A phenylalanine sits on a strand in the middle of this binding site, with loops and charged side chains around it. It belongs to the target, the biotin carboxyl carrier protein of a bacterial acetyl-CoA carboxylase. The binder is a nanobody. Every structure and binding outcome here is a computed estimate, and none has been measured.

Target sequence: MGTFYRASAPGEKPLVEVGQKVKPADVVCVIESMKIFTELRSDQGGTVIKILADDEEAVMKNQELIEIDID

Starting nanobody: QVQLQESGGGLVQAGGSLRLSCAASGRGSHFIGMGWFRQAPGKEREFVAAINRRTGSTKYVDSVKGRFTISRDNSKNTVYLEMNSLKPEDTAVYYCGAANSYDEDYEETLPVDYWGQGTQVTVSS

Backbone model:
């Protein structure tokens, strides 16, 4: 279980929005678990279709967070 | 591409102060962890300080505690190292490092994914 963050820091703009085109290595969200903060980056290029959790929402292991339509 | 640009190094007398800056730029450059390492001639690069950009949590190597302060300005995507009460043994090339993860517990380290070019700090007696 961890916490989902839409931005790298409080008050900053979300790292991605629905409709945004992303490239490999773009940061898409941050996950915190047990005081370890990890930036998740896109593996592939594509377009963000849906964001499946809210900012600061508790999320489960293997929960889908961001849906990307792969190029 | 990610770029880390250090500035603020120079020559200073013992007891003096310097402020280093590291500005991150480029696509994907909003790192959760940023920090400073240093390398003196003939020695390995060693951890100095790190900050979690989201929480403001900081870590320091023992030898600089009370003298150095790391801080961030997220609006400029920049971290700073305020170095006070400088000693000749602080002489080194100081490297900015950026990391995709940050563990707030225990370790005097940062799992650096990207390095800057380094800035020389020289403290004369």
């Amino acid at each position: 279980m961890g916490t989902f963050y839409r931005a790298s820091a409080p008050g900053e703009k979300p790292l991605v929005e629905v409709g945004q085109k992303v490239k490999p290595a773009d940061v898409v969200c941050v996950i915190e678990s047990m005081k370890i903060f990890t930036e998740l980056r896109s593996d592939q290029g594509g377009t963000v279709i849906k964001i499946l959790a809210d900012d600061e929402e508790a999320v489960m292991k293997n929960q889908e967070l961001i849906e990307i339509d792969i190029d | 591409q990610v770029q880390l640009q250090e500035s603020g190094g120079g020559l200073v007398q013992a007891g003096g102060s310097l402020r280093l800056s590291c500005a991150a730029s480029g696509r994907g450059s909003h790192f959760i962890g940023m920090g400073w390492f240093r390398q003196a001639p003939g020695k390995e690069r060693e951890f100095v300080a790190a900050i979690n950009r989201r929480t403001g949590s900081t870590k320091y190597v023992d030898s600089v505690k009370g003298r150095f302060t790391i801080s961030r300005d997220n609006s400029k995507n920049t971290v700073y190292l305020e170095m006070n009460s400088l000693k000749p043994e602080d002489t080194a090339v100081y490297y900015c490092g950026a990391a995709n993860s940050y563990d707030e517990d225990y370790e005097e380290t940062l799992p650096v994914d990207y390095w800057g070019q380094g800035t020389q700090v020289t403290v004369s007696s």

Residues are numbered sequentially along each chain, without an antibody numbering scheme. The central phenylalanine is the target's Phe37. At the start, the binder's CDR3 loop pairs backbone to backbone with target Lys35, Phe37 and Glu39. CDR2 lies against Phe37 and the target loop from Ala7 to Pro10, while CDR1 reaches Lys23, Asp26 and Glu39. All mutations are in the binder, and each mutant is built from and compared with the current lead, the best design so far.

## Phe31 to Tyr

What does Phe31 to Tyr, in CDR1, do to binding? It enhances predicted binding, and the mutant becomes the current lead. Both rings only graze target Glu39 and Arg41, so direct contacts do not explain the gain. Elsewhere, binder Asp105 settles against target Lys35, and binder His30 loses a backbone hydrogen bond to target Ser8.

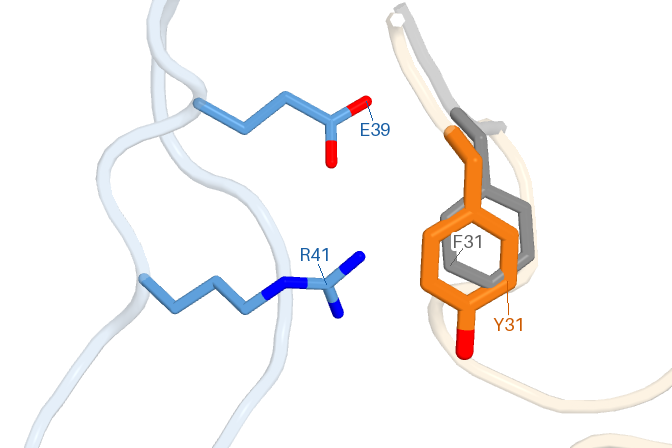
Phe31 to Tyr near Glu39 and Arg41, with the old side chain gray, the new one orange and target residues blue. Here and below, any dashes link polar atoms that lie close in one sampled model; the discussion ignores those that don't recur across predictions.

## Arg54 to Ile

Does Arg54 to Ile, in CDR2, gain or lose affinity? It loses a great deal of predicted affinity, and no reliable bound structure emerges. The arginine lies against target Tyr5, Ser8, Ala9, Pro10 and Phe37 and hydrogen-bonds to the Ala7 backbone. A short, branched side chain probably cannot span that surface.

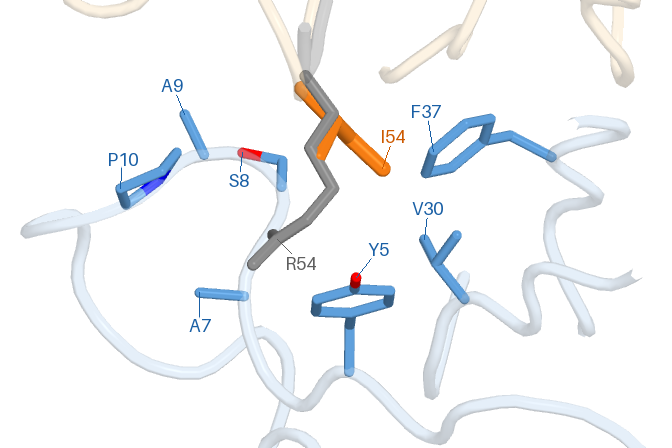
Arg54 to Ile, with target Tyr5, Ala7 to Pro10, Val30 and Phe37.

## Arg54 to Phe

Is it true that Arg54 to Phe leaves the binder weaker than the current lead? No, it is predicted to bind better, and Phe54 is carried forward. The ring gives up the bond to target Ala7 but keeps the arginine's other partners and adds Val30. A broad, flat group seems to suit this largely nonpolar patch. Binder His30 and Tyr31 also engage target Glu39 and Arg41 more closely, although binder Arg53 loses its salt bridge to target Glu12.

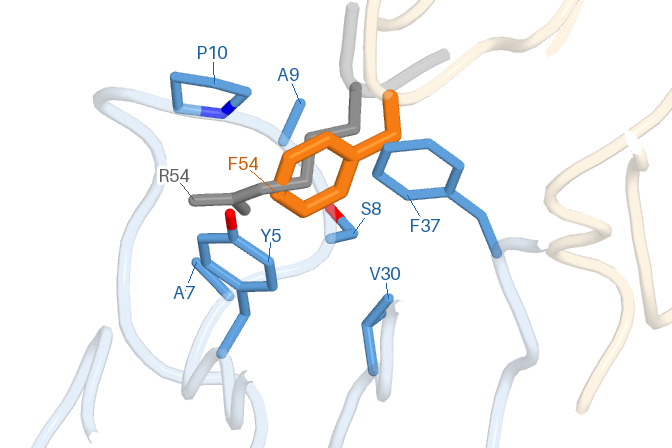
Arg54 to Phe, with target Tyr5, Ala7 to Pro10, Val30 and Phe37.

## Tyr31 to Phe, Thr109 to Ser

Does Tyr31 to Phe, together with Thr109 to Ser in CDR3, compromise binding? Yes, severely in the prediction. Tyr31 now rests against target Arg41, whereas phenylalanine only skims it, and binder His30 and Asn100 lose hydrogen bonds to target Glu39. Neither residue at 109 makes a lasting target contact. The earlier comparison at 31 points to the missing hydroxyl, but the serine may contribute.

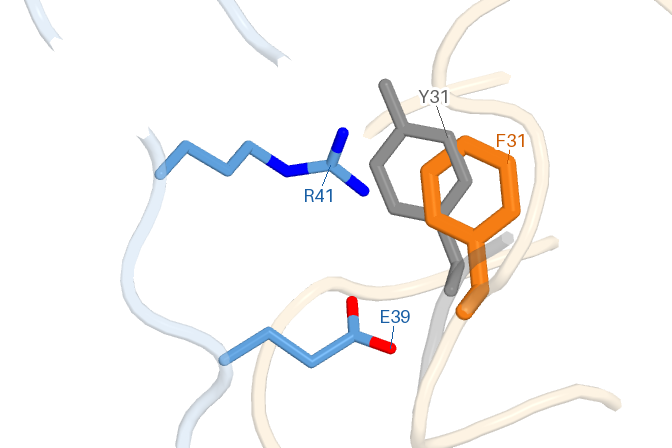
Tyr31 to Phe, with target Glu39 and Arg41.

## Arg27 to Tyr, Phe54 to Asn

With Arg27 to Tyr in CDR1 and Phe54 to Asn, does the binder hold on as well as before? No, its computed grip is much weaker. Tyr27 trades a salt bridge with target Asp26 for hydrogen bonds to the backbone of Lys23 and Pro24. Asn54 bonds to the target's Ser8 backbone and still meets Phe37, but leaves Tyr5, Ala9, Pro10 and Val30. That lost coverage is a plausible cause, though the two mutations cannot be separated.

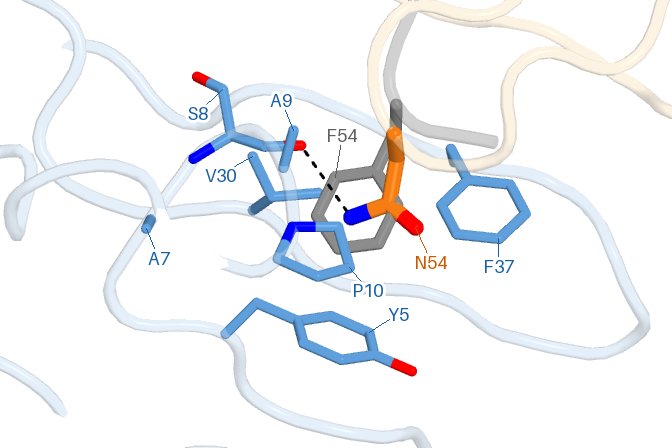
Phe54 to Asn, with target Tyr5, Ala7 to Pro10, Val30 and Phe37.

## His30 to Tyr

Which way, if any, does His30 to Tyr in CDR1 move binding? Downward, by the prediction. The tyrosine reaches target Val27 and bonds to the Ser8 backbone, but lacks the histidine's hydrogen bond to Glu39. Binder Asn100 and Ser101 also lose bonds to the target's backbone, suggesting that the larger ring disturbs the fit along the strand.

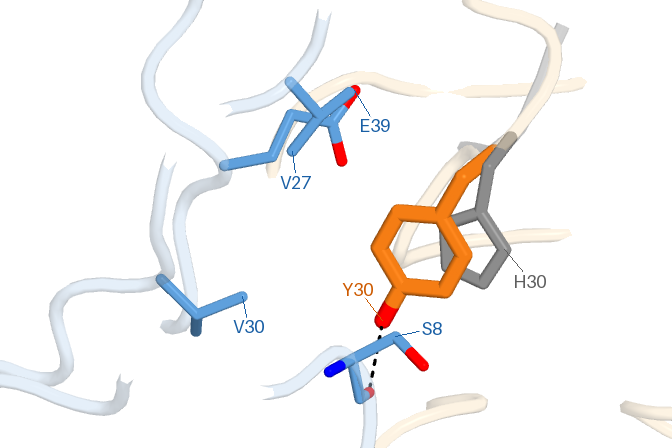
His30 to Tyr, with target Ser8, Val27, Val30 and Glu39.

## Arg27 to Gln, Tyr106 to Glu

How does binding respond to Arg27 to Gln with Tyr106 to Glu in CDR3? Predicted binding is enhanced, and both mutations join the current lead. Arginine forms a salt bridge with target Asp26 but puts positive charge near Lys23. Neutral glutamine stays against Lys23 and hydrogen-bonds to Asp26 and the Pro24 backbone. Relief of repulsion may help, but Glu106 could share the credit, even though neither it nor the tyrosine has a persistent target contact.

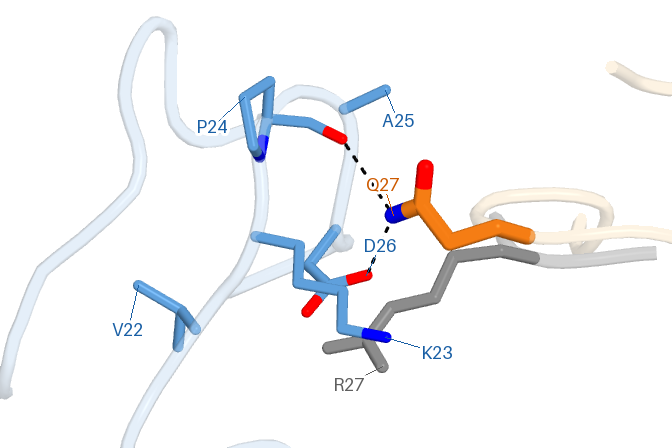
Arg27 to Gln, with target Val22 to Asp26.

## Tyr31 to Thr, Ser101 to Ala

Is affinity gained or lost with Tyr31 to Thr and, in CDR3, Ser101 to Ala? Predicted affinity falls steeply, and the binder cannot be placed with confidence. Threonine lacks the ring that leans on target Arg41. Alanine lacks the hydroxyl that bonds to target Thr38 and the Phe37 backbone. Either loss could be responsible.

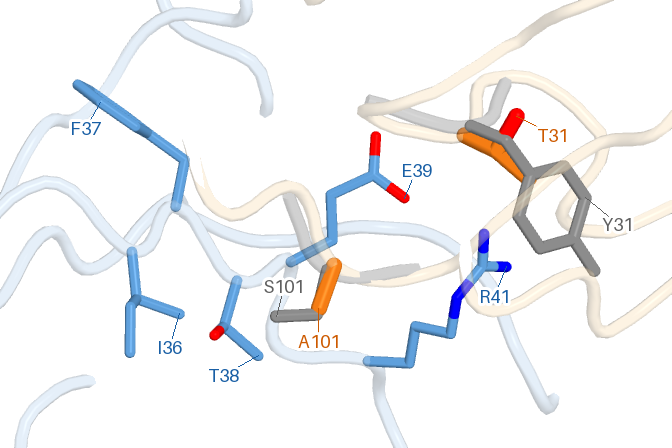
Tyr31 to Thr and Ser101 to Ala, with target Ile36 to Glu39 and Arg41.

## Tyr31 to Arg

Is it true that Tyr31 to Arg binds less well than the current lead? Yes, far less well in the model. A ring resting on target Arg41 gives way to a positive charge near it, and the two arginines probably repel. Binder Ser101 and Gln27 also lose hydrogen bonds to the target.

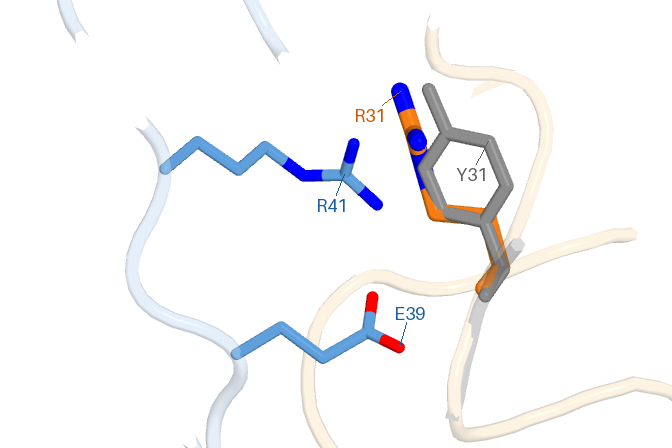
Tyr31 to Arg, with target Glu39 and Arg41.

## Ile32 to Val, Asn100 to Val

Do Ile32 to Val in CDR1 and Asn100 to Val in CDR3 compromise binding? Yes, predicted binding suffers badly. Both positions keep their backbone bonds to target Glu39. However, the shorter Val32 no longer reaches target Val30, and nonpolar Val100 cannot make the asparagine's side-chain bonds to Arg41 and the Glu39 backbone. Backbone pairing alone appears insufficient, though each mutation's share is unknown.

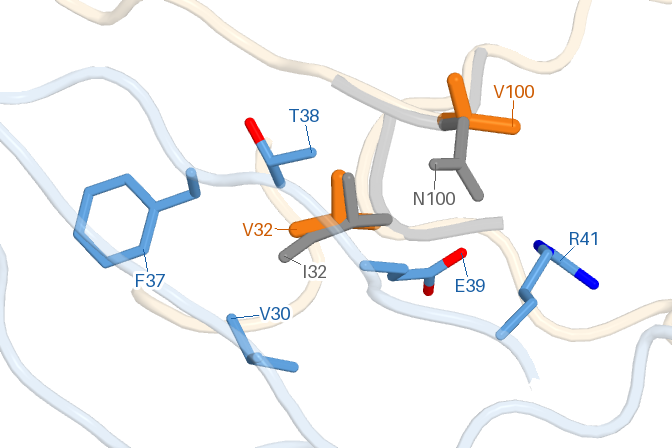
Ile32 to Val and Asn100 to Val, with target Val30, Phe37 to Glu39 and Arg41.

## Asn52 to Asp, Phe54 to Leu

Does the binder hold on as well with Asn52 to Asp and Phe54 to Leu, both in CDR2? No, its predicted hold is far weaker. Either residue at 52 only brushes target Phe37. Leu54 keeps target Tyr5, Ser8, Val30 and Phe37 and adds a backbone bond to Ser8, but misses Ala9 and Pro10. Reduced coverage, the new charge at 52, or both may be at fault.

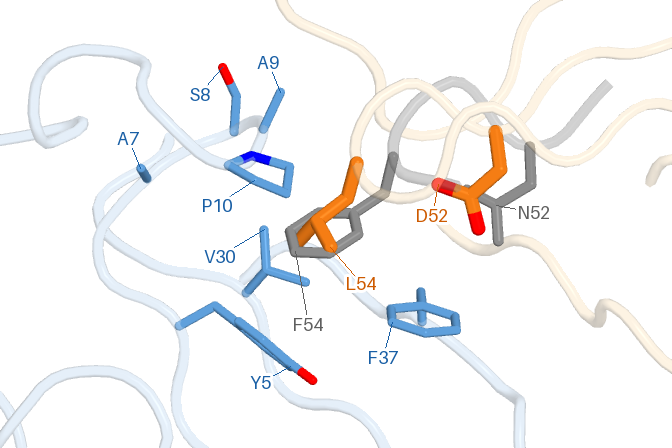
Asn52 to Asp and Phe54 to Leu, with target Tyr5, Ala7 to Pro10, Val30 and Phe37.

## Gln27 to Glu

In what direction does Gln27 to Glu shift binding? The predicted shift is downward. Glutamate gains a salt bridge with target Lys23 but loses the hydrogen bonds to Asp26 and the Pro24 backbone. Unlike glutamine, it has no side-chain hydrogen to donate, and an exposed salt bridge apparently does not compensate.

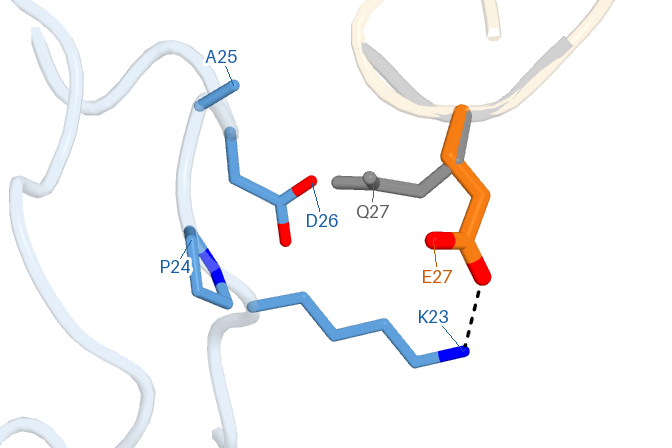
Gln27 to Glu, with target Lys23 to Asp26.

## Ile32 to Tyr

What is the consequence of Ile32 to Tyr? Predicted binding is greatly reduced, with no dependable model of the complex. Isoleucine nestles among target Val30, Phe37 and Glu39 while its backbone bonds to Glu39. That space is probably too tight for tyrosine.

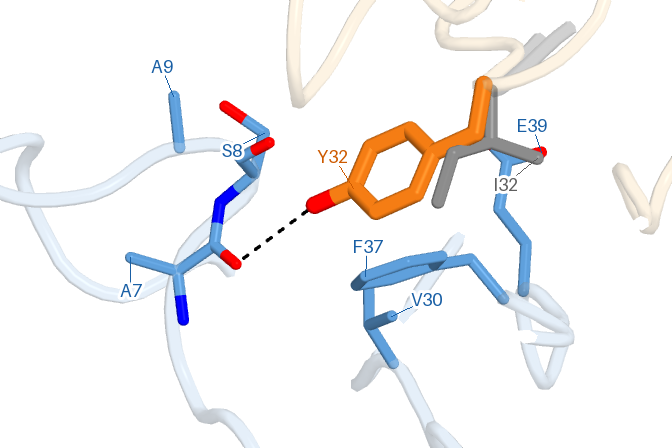
Ile32 to Tyr, with target Ala7 to Ala9, Val30, Phe37 and Glu39.

## Tyr102 to Glu

Does Tyr102 to Glu, in CDR3, gain or lose affinity? It loses predicted affinity. Both residues pair with target Phe37 through the backbone, so the contacts leave the drop unexplained. The ring may help support the binder's own loop.

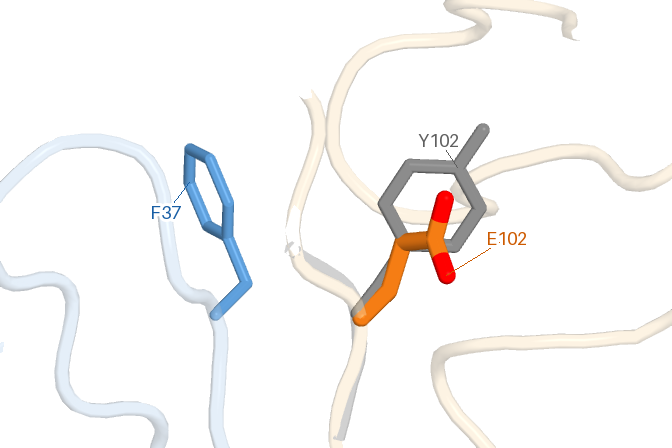
Tyr102 to Glu, with target Phe37.

## Tyr102 to Pro

Is it true that Tyr102 to Pro weakens the binder? Yes, it is predicted to bind much less well, and no convincing bound arrangement is found. Proline has no backbone amide hydrogen and restricts the chain's shape, so it likely breaks the pairing with target Phe37 that both tyrosine and glutamate preserve.

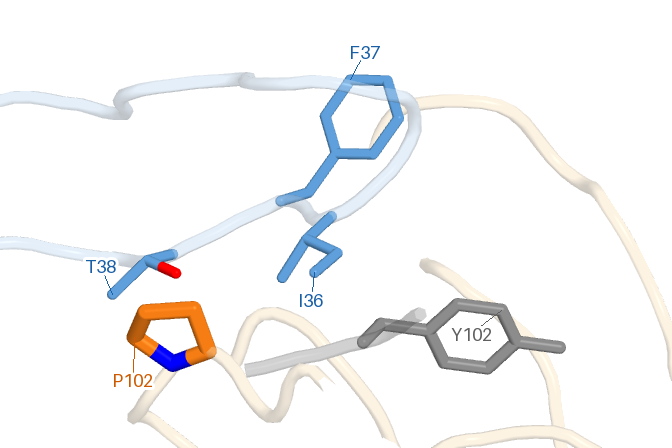
Tyr102 to Pro laid onto the earlier design's pose, with target Ile36, Phe37 and Thr38.

## Phe54 to Met, Asn100 to Asp

Is binding compromised by Phe54 to Met with Asn100 to Asp? Yes, heavily, according to the prediction. Like leucine, Met54 misses target Ala9 and Pro10. Asp100 keeps its backbone pairing and forms a salt bridge with target Arg41, but it loses the side-chain bond to Glu39's backbone and brings negative charge near that acid. Both changes could contribute.

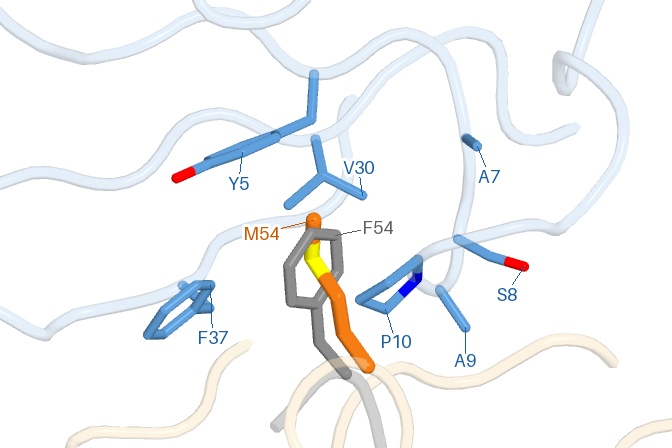
Phe54 to Met, with target Tyr5, Ala7 to Pro10, Val30 and Phe37.

## Gly28 to Tyr

Does Gly28 to Tyr, in CDR1, hold the target as well as before? No, the modelled hold is much poorer. Glycine's backbone bonds to target Arg41, whereas tyrosine meets Pro24 and Ala25 instead. Binder Gln27 loses its bonds to target Pro24 and Asp26, and binder His30 its bond to Glu39. The loop may need glycine's small size or flexibility to seat these neighbors.

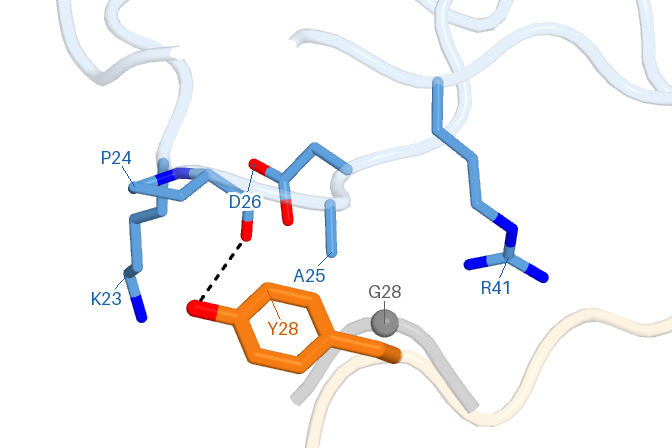
Gly28 to Tyr, with target Lys23 to Asp26 and Arg41.

## Asn52 to Thr, Arg53 to Lys

Which way do Asn52 to Thr and Arg53 to Lys, in CDR2, move binding? Sharply downward in the prediction, leaving the binder's placement uncertain. Asn52 makes only glancing contact with target Phe37, as does Arg53 with Ser8 and Ala9, so the contacts offer little explanation. One or both may shape the loop that presents Phe54.

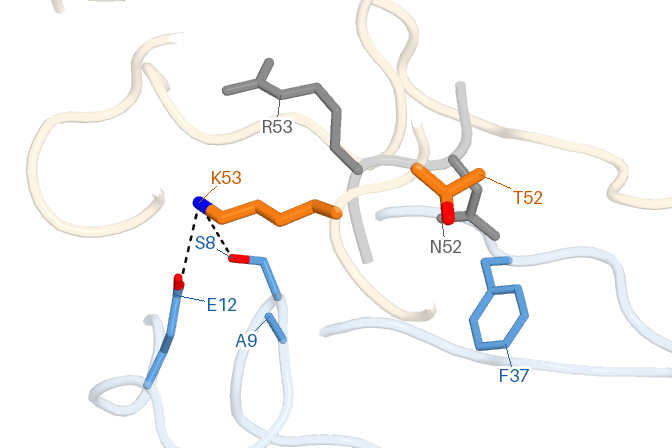
Asn52 to Thr and Arg53 to Lys, with target Ser8, Ala9, Glu12 and Phe37.

## What the target favors

The best design overall carries Arg27 to Gln, Phe31 to Tyr, Arg54 to Phe and Tyr106 to Glu. It is predicted to bind far better than the starting nanobody, and its interface is modelled with confidence.

Final nanobody: QVQLQESGGGLVQAGGSLRLSCAASGQGSHYIGMGWFRQAPGKEREFVAAINRFTGSTKYVDSVKGRFTISRDNSKNTVYLEMNSLKPEDTAVYYCGAANSYDEDEEETLPVDYWGQGTQVTVSS

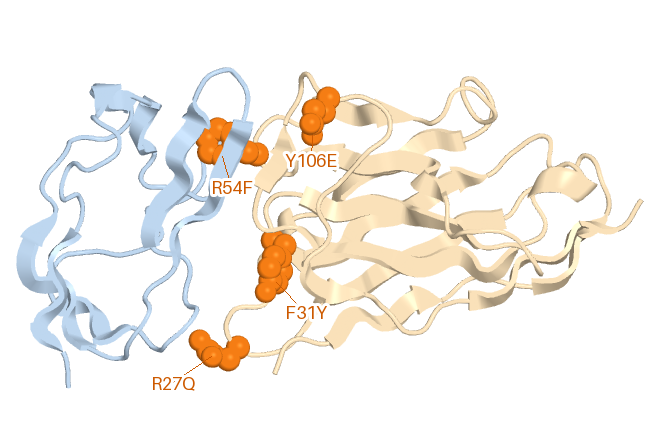
The whole final complex, with the target pale blue, the binder pale orange and side chains that differ from the start as orange spheres.

The predictions favor a binder that pairs its backbone with the target from Lys35 to Glu39, through Asn100, Tyr102 and Glu104. The small polar side chains of binder Asn100 and Ser101 appear to reinforce that pairing, though neither is tested alone. Around target Phe37 and Val30, the preference is for isoleucine at binder position 32 and, at 54, a phenylalanine ring broad enough to reach from target Tyr5 to Pro10.

In CDR1, the predictions favor neutral, hydrogen-donating Gln27 between target Lys23 and Asp26, glycine at 28, His30 bonded to target Glu39, and Tyr31 against target Arg41. They disfavor tyrosine at binder positions 28, 30 and 32, isoleucine at 54, proline or glutamate at 102, positive charge at 31 and negative charge at 27. Binder Asn52 and Arg53 are also best kept, despite their faint contacts. On this target, a new salt bridge or extra contact tends not to pay in the predictions when it costs existing hydrogen bonds.